Designing a nanobody against a DUF779 domain-containing protein

The target is a DUF779 domain-containing protein from Bacteroidota, and its sequence may represent only one domain.

Target sequence: MIARVKMTEITANAVKQLQEKHGELFFFQSGGCCEGSQPLLYEKGSFYVGSRDVLLGNVNGCDYYMSPTEFKYWQYTELTIDAVPGVGVGGFSLESTIGLTFVTKSRLFTEEELVELNKLENSIAKI

Starting binder, a 113-residue nanobody: QVQLVESGGGLVQPGRSLRLSCAASGYTVEYLALAWYRQAPGKQRELVASIAIGGTTNYADSVKGRFTISRDNGKNTVYLQMNSLKPEDTAVYYCNVYGTDYWGQGTQVTVSS

Backbone model:
Amino acid sequence: MIARVKMTEITANAVKQLQEKHGELFFFQSGGCCEGSQPLLYEKGSFYVGSRDVLLGNVNGCDYYMSPTEFKYWQYTELTIDAVPGVGVGGFSLESTIGLTFVTKSRLFTEEELVELNKLENSIAKI
Amino acid sequence: QVQLVESGGGLVQPGRSLRLSCAASGYTVEYLALAWYRQAPGKQRELVASIAIGGTTNYADSVKGRFTISRDNGKNTVYLQMNSLKPEDTAVYYCNVYGTDYWGQGTQVTVSS
Repeated sequence: MIARVKMTEITANAVKQLQEKHGELFFFQSGGCCEGSQPLLYEKGSFYVGSRDVLLGNVNGCDYYMSPTEFKYWQYTELTIDAVPGVGVGGFSLESTIGLTFVTKSRLFTEEELVELNKLENSIAKI
Repeated sequence: QVQLVESGGGLVQPGRSLRLSCAASGYTVEYLALAWYRQAPGKQRELVASIAIGGTTNYADSVKGRFTISRDNGKNTVYLQMNSLKPEDTAVYYCNVYGTDYWGQGTQVTVSS
């Protein structure tokens, strides 16, 4: 089934470990070319998600949000959340507590995938 | 697979204009968010201008009012119109599908007094 967001096995294992410790988690990707292009993992309730923020989907039990401004740039790309060793400068993302930094890999959806996505998500035009 | 080819770079005097082109193939430019970056010798690559899906544009402060990014869906091409060029605009200019690893080869712009 086509989805806007996926994660690697290493990311899925890290998220599971953090869910066991912290409970319900979610991702947020805010605007910006550098720092704001990384996914951040938060405890539910520790970060405000605005009514205009875009829900991209649920990945491994975590909702994935993106600002509406950022979505205008990522609307036709598939995002894969990967994890690398290390701790990003100034980040408060939960994976830093286990020595990881989440990063995003992306590819363009094919035209066939965009047709399927549009059928599935009746709301592509609203965004 | 999307491919991007930049053109239009060259050597120009300060105060002159150039128009850079980024021709896309393998994907319709209407579905792309595209950006122009530049890299001067010994400097980090920096965002110059972007055009989102739907046409919203953004510019670095150093080029606002002088540079204009635009999209021509009929030619599957994005342009960077660069007016009032300054020596500090000297760099290799790259077209990129915003947020992805799809980059062009770059085109050199040299502004020399």

The site combines two stretches of the target: K72 to T77, which is rich in aromatic residues, and the strand containing S106 and L108 with the loop and helix that follow. All three of the nanobody's binding loops (CDR1, CDR2 and CDR3) reach it. Numbering is sequential along each chain and follows no antibody scheme.

Every structure and binding outcome here comes from computation, and none is a measurement. Each round mutates the parent, meaning the best design so far, and compares the result with it. All mutations are in the binder.

1. Imagine a binder that differs from the parent only by Y27V and Y31W. How would its affinity compare? It is predicted to be lower, so the parent stays. In CDR1, Y27 rests against target L108 and hydrogen-bonds to the backbone of F109, while Y31 lies on target Y76. The variant has no reliable pose. Valine lacks tyrosine's reach and hydroxyl, and tryptophan needs more room, but this round cannot separate their effects.

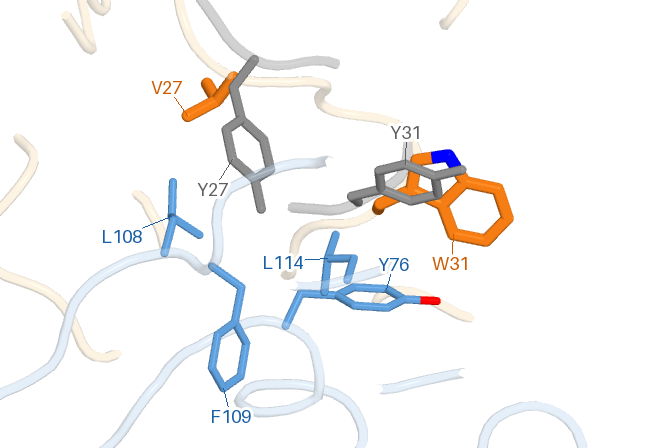
Y27V and Y31W laid onto the parent's pose near target Y76, L108, F109 and L114, with old side chains gray, new ones orange and target residues blue. Throughout, dashed lines are the polar contacts of just the one model drawn; only those that persist from model to model count as bonds in the text.

2. Do I53V and T100S impair binding? No, predicted binding is about the same, and the parent is kept. I53 in CDR2 touches target Q75 and Y76 and forms a backbone-to-backbone hydrogen bond with K72. T100 in CDR3 only grazes target T77 and S106. Each mutation trims one carbon while keeping the residue's character, which may explain the tie, although the variant's placement is too uncertain to show which contacts survive.

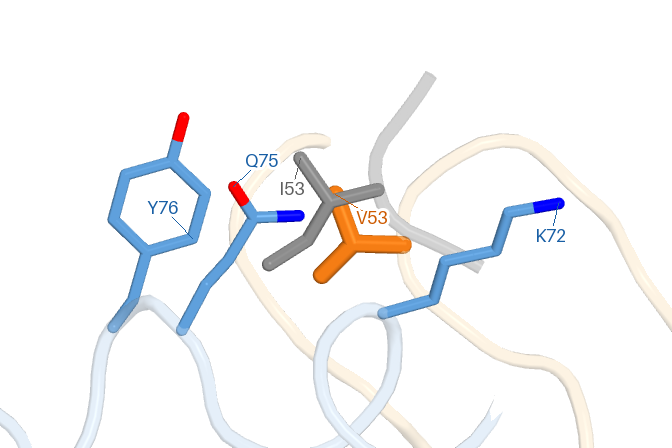
I53V with target K72, Q75 and Y76.

3. Does Y31W alone make a better, worse or equivalent binder? A better one, by prediction, and it becomes the parent. Y31 contacts only target Y76, whereas W31 keeps that contact and reaches E111 and L114 in the helix. Binder V97 also meets target L108. The larger ring probably helps by spanning both stretches of the site. This result points to Y27V as the liability in round 1.

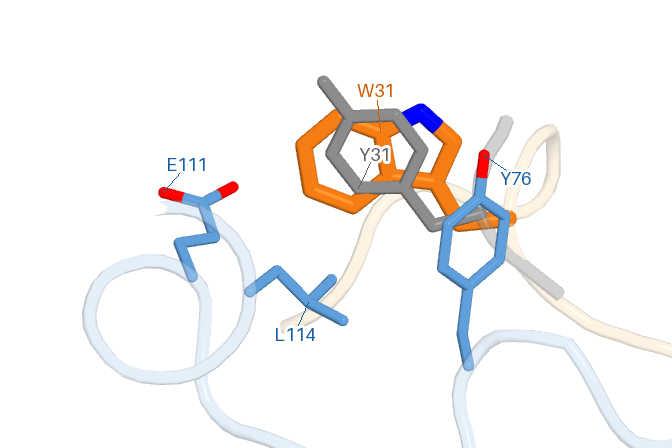
Y31W with target Y76, E111 and L114.

4. Where does the S50D variant land relative to the parent? Above it in predicted affinity, so D50 is carried forward. S50 in CDR2 already hydrogen-bonds to target Y73, and aspartate keeps the bond while also pressing against that residue. A carboxylate is a strong acceptor for a tyrosine hydroxyl, which may account for the gain. Elsewhere, binder Y37 picks up target E35, while binder L47 and N58 lose target C34 and C33, respectively.

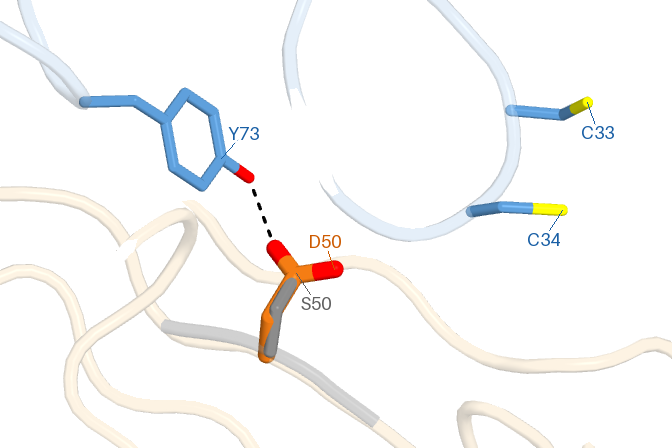
S50D with target C33, C34 and Y73.

5. Is it true that W31V would leave binding unaffected? No, predicted binding drops, and W31 stays. In this parent the tryptophan lies against target Y76 and L114, but valine reaches only Y76. Binder Y37 also loses target E35. As with the original tyrosine, the smaller side chain misses the helix, suggesting that this position needs reach as well as hydrophobicity.

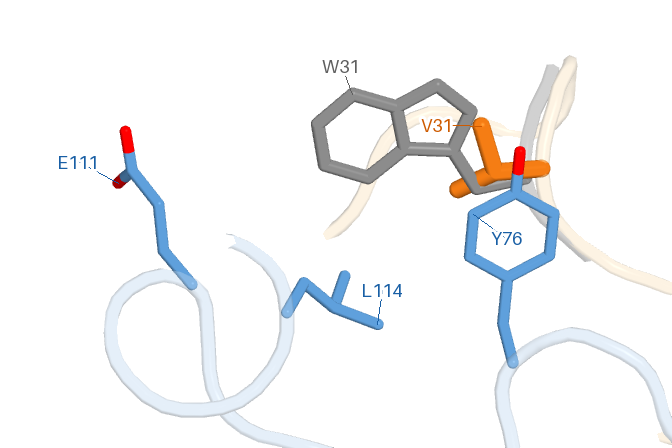
W31V with target Y76, E111 and L114.

6. Do Y27S and Y98F leave binding intact? No, the predicted loss is large, and neither is kept. Y27 supplies the contact with target L108 and the bond to the F109 backbone, while Y98 in CDR3 sits against target Y73 and W74. No dependable pose emerges for the variant. Serine removes a whole ring and phenylalanine only a hydroxyl, so Y27S is the likelier cause, though it is not isolated.

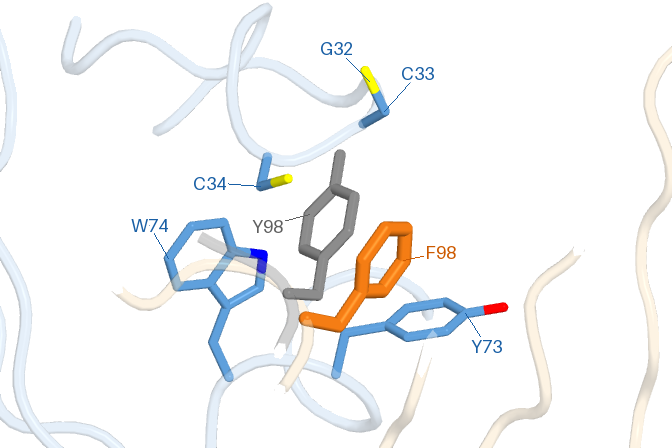
Y98F with target G32, C33, C34, Y73 and W74.

7. Suppose the only changes are Y98F and G99N. How would affinity compare? It is predicted to be higher, and both enter the parent. F98 keeps target Y73, gives up W74, touches C34 and hydrogen-bonds through its backbone to Y76. N99 retains glycine's backbone bond to target S106, and it also lies against W74 and bonds to the backbone of Y73.

CDR1 shifts too: Y27 gains packing against target F109 and T110, and T28 bonds to target E111. Binder W31, L32 and Y37 lose target Y76, L108 and E35, respectively. The interface appears to resettle as a whole, and the credit belongs to the pair.

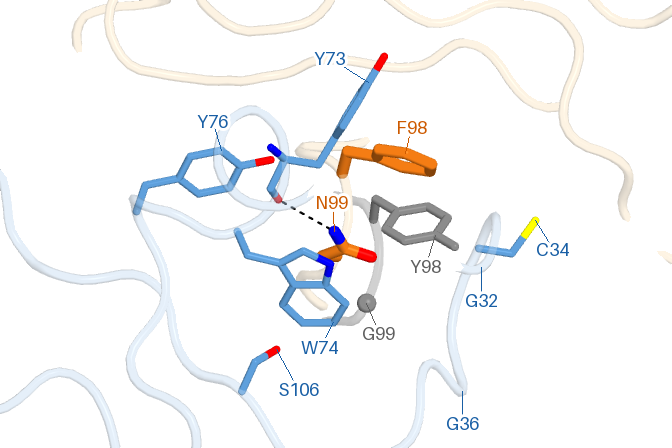
Y98F and G99N with target G32, C34, G36, Y73, W74, Y76 and S106.

8. Does Y27L impair binding? Yes, severely in the prediction, so Y27 remains. The tyrosine now lies along target L108, F109, T110, E111 and L114, and still bonds to the F109 backbone. The leucine variant cannot be placed with confidence. Leucine is hydrophobic but has neither a flat ring nor a hydroxyl, so hydrophobicity alone seems insufficient here, in keeping with the valine and serine variants.

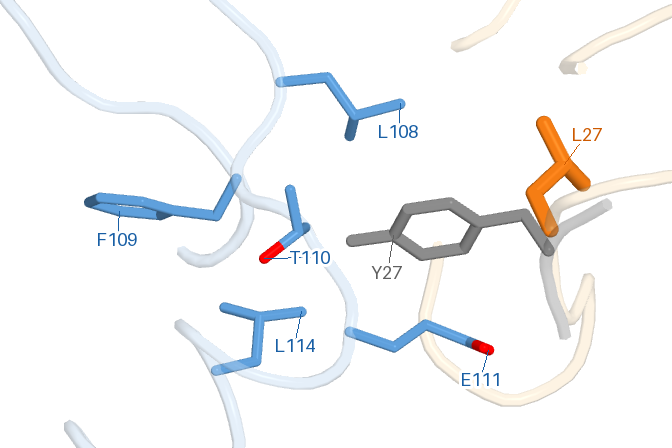
Y27L laid onto the parent's pose, with target L108, F109, T110, E111 and L114.

9. Do F98I and N99V together give a better, worse or equivalent binder? A far worse one is predicted, and the parent stands. F98 packs against target C34 and Y73, while N99 touches W74 and bonds to the Y73 backbone. The variant's pose is unresolved. The mutations remove a ring and an amide, and both add branching next to the backbone, which could disturb the loop's bonds to target Y76 and S106. Either or both may be responsible.

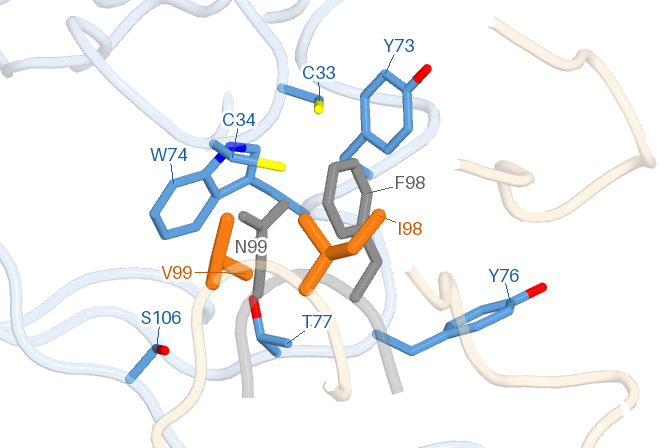
N99V and F98I with target C33, C34, Y73, W74, Y76, T77 and S106.

10. Where does a variant with D50S and F98Y land? Far below the parent in predicted affinity, so it is set aside. Both mutations restore starting residues at positions that contact target Y73, D50 by a hydrogen bond and packing, F98 by packing. With no trustworthy pose, the loss cannot be divided between removing the carboxylate and adding back the hydroxyl.

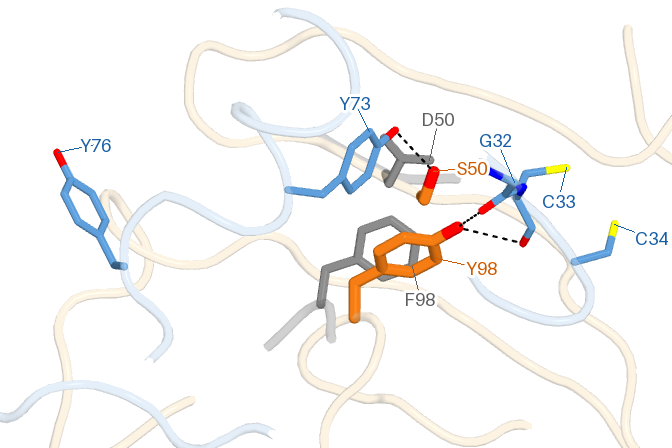
F98Y and D50S with target G32, C33, C34, Y73 and Y76.

11. Is it true that T28S would leave binding unaffected? Yes, predicted binding is essentially unchanged, and the parent keeps T28. Threonine and serine at this CDR1 position both hydrogen-bond to target E111 through backbone and side chain. Each offers a hydroxyl to the glutamate, and threonine's extra methyl group appears to add little.

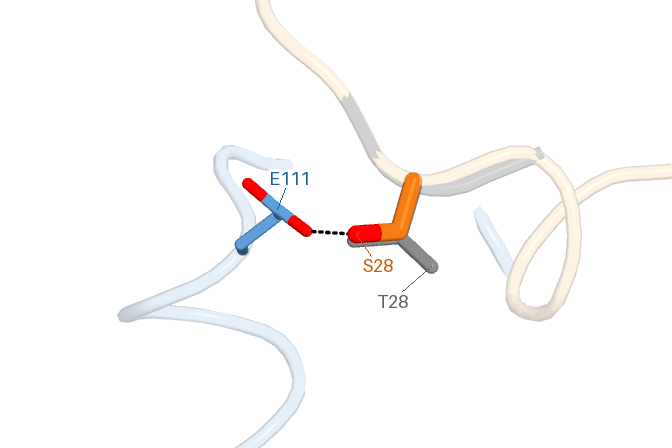
T28S with target E111.

12. Does I53N leave binding intact? No, it is predicted to weaken binding greatly, and it is dropped. I53 rests against target Q75 and Y76, and the asparagine variant has no reliable placement. A small polar amide is probably a poor substitute for nonpolar surface here. That fits round 2, where the variant with hydrophobic valine holds level.

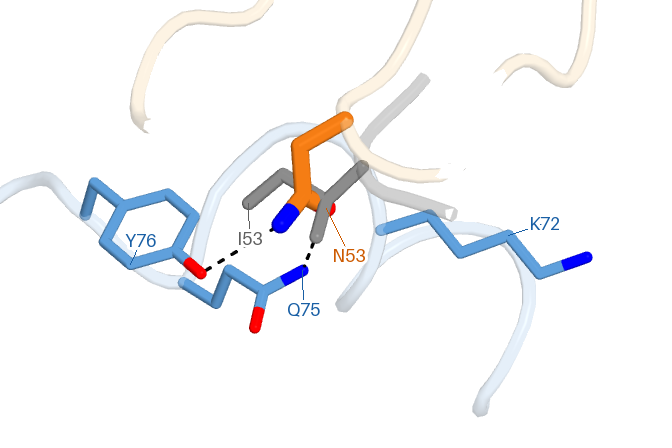
I53N with target K72, Q75 and Y76.

13. Imagine the parent with only N99F. How would its affinity compare? It is predicted to be much lower, so N99 stays. Asparagine fits against target W74 while bonding to the Y73 backbone, and its own backbone bonds to S106. A phenylalanine side chain cannot make such a hydrogen bond and may crowd the space. This remains an inference, since the variant's pose is uncertain.

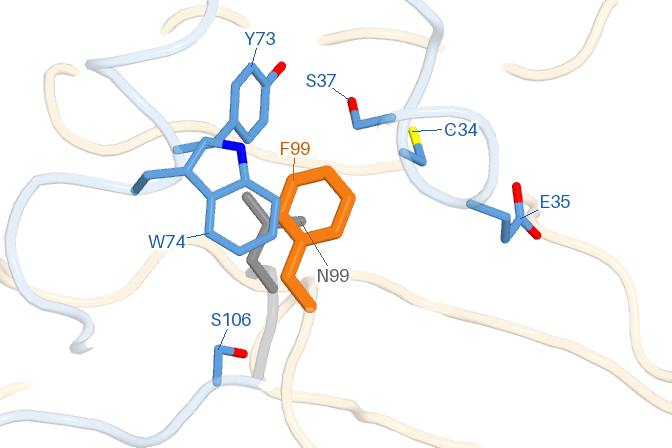
N99F with target C34, E35, S37, Y73, W74 and S106.

14. Does N58D impair binding? Yes, the predicted loss is large, and the parent is unchanged. N58 in CDR2 hydrogen-bonds to target Y73, as does binder D50. The variant yields no convincing pose. Aspartate has nearly the same shape as asparagine, but it cannot donate a hydrogen bond and would bring another negative charge near D50. Either difference could explain why an acid suits position 50 but not 58.

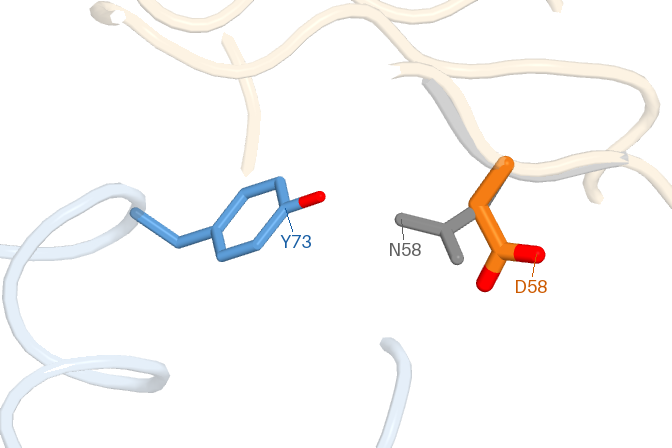
N58D laid onto the parent's pose, with target Y73.

15. Is the binder with A33I and V97L better, worse or equivalent? It is predicted to be far worse, and neither mutation is kept. A33 in CDR1 nestles against target Y73 and Y76 and bonds to Y76 through its backbone. V97 in CDR3 also touches target Y76. Both replacements add bulk around that tyrosine, so crowding is plausible, but there is no firm pose to confirm it or single out one mutation.

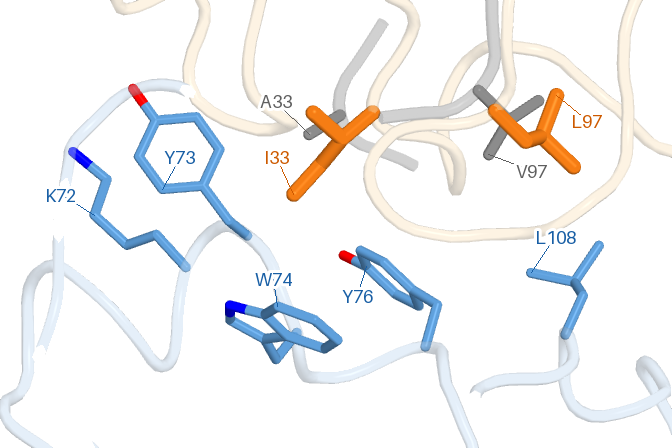
A33I and V97L with target K72, Y73, W74, Y76 and L108.

16. Where does D50S land on its own? Far below the parent, by prediction, so D50 stays. The aspartate bonds to and packs against target Y73, and the serine variant cannot be positioned reliably. Serine does bond to Y73 in earlier designs, so this interface seems to depend on aspartate's charge or reach. D50S alone is enough to account for round 10, leaving the effect of F98Y unknown.

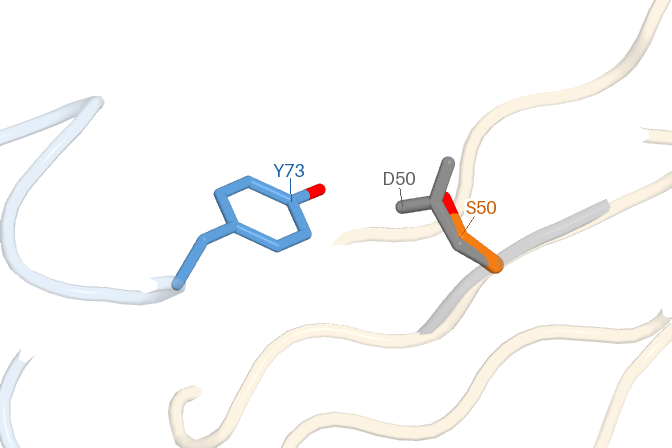
D50S laid onto the parent's pose, with target Y73.

17. Is it true that W31Y and N99G would leave binding unaffected? No, predicted binding falls, and the parent is retained. W31 lies against target E111 and V115, whereas Y31 returns to Y76. G99 keeps the backbone bond to target S106 but loses asparagine's contacts with Y73 and W74.

Binder Y27 loses its packing against target F109, T110 and E111. Meanwhile binder L32 and V97 regain target L108, and I53 recovers its backbone bond to target K72. The binder seems to slip back toward its earlier arrangement, with less hold on the helix, though neither mutation is isolated.

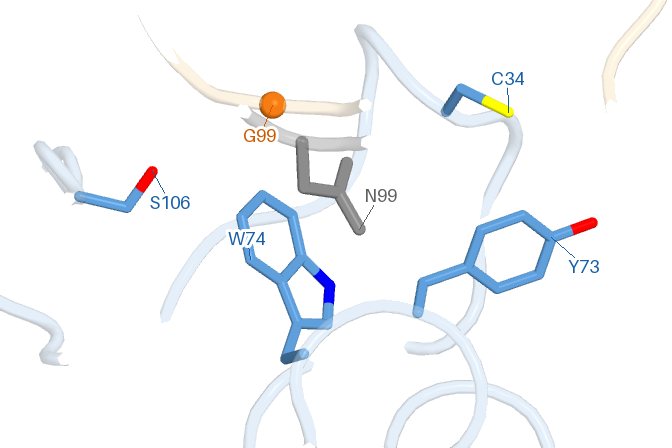
N99G with target C34, Y73, W74 and S106.

18. Do T28S and I53Y leave binding intact? Yes, and they are predicted to improve it, so both are carried forward. S28 preserves threonine's bonds to target E111. Where I53 touches target Q75 and Y76, Y53 lies against K72 and Q75 and forms a backbone-to-backbone bond with K72. Binder W31 gains a backbone bond to target Q75 and a contact with N118, while binder F98 loses target C34.

Because T28S alone is neutral on the same parent in round 11, I53Y is the likely source of the gain. Its ring may offer a broad surface for the long lysine and glutamine side chains.

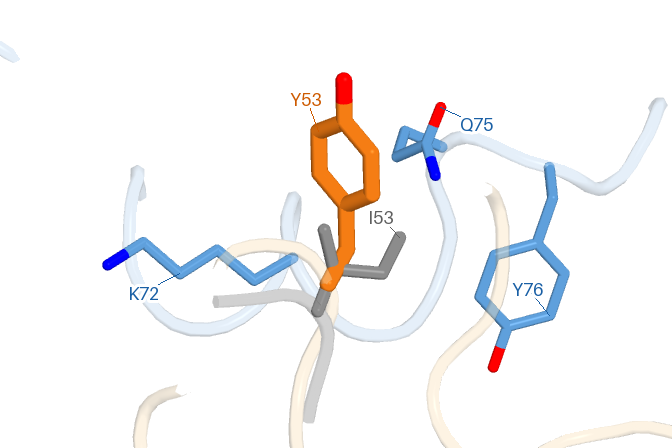
I53Y with target K72, Q75 and Y76.

The best design overall is the one from round 18, carrying T28S, Y31W, S50D, I53Y, Y98F and G99N. It is predicted to bind far better than the starting nanobody, and its interface is modelled with confidence.

Final sequence: QVQLVESGGGLVQPGRSLRLSCAASGYSVEWLALAWYRQAPGKQRELVADIAYGGTTNYADSVKGRFTISRDNGKNTVYLQMNSLKPEDTAVYYCNVFNTDYWGQGTQVTVSS

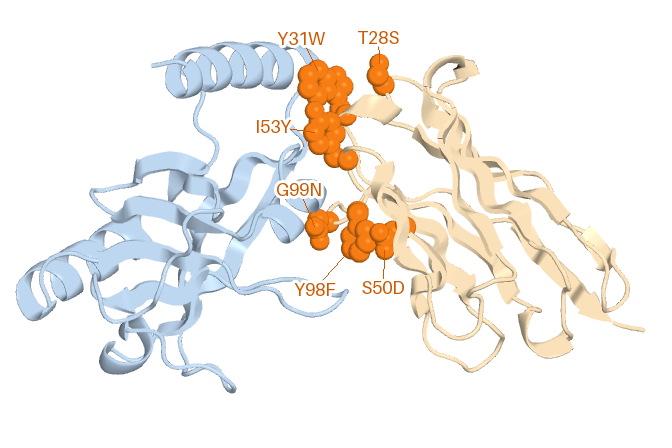
The whole final complex, with the target pale blue, the binder pale orange and side chains that differ from the start as orange spheres.

The predictions favor a binder that holds both stretches of the site. Along target L108 to N118, they favor large aromatics in CDR1: tyrosine at 27 to lie along the loop and bond to the F109 backbone, and tryptophan at 31 to reach the helix. Serine or threonine at 28 can bond to target E111.

Around target Y73, they favor aspartate at binder position 50 and a neutral asparagine at 58 as hydrogen-bond partners. F98 and N99, favored as a pair, supply a ring against target Y73 and an amide for its backbone. Position 53 does best with tyrosine against target K72 and Q75.

The changes to avoid, according to the predictions, are smaller side chains at 27 or 31, serine at 50, asparagine at 53, an acid at 58 and phenylalanine at 99. Enlarging A33 and V97 beside target Y76 is also disfavored, as is placing branched aliphatic residues at 98 and 99, though each of these is tested only as a pair.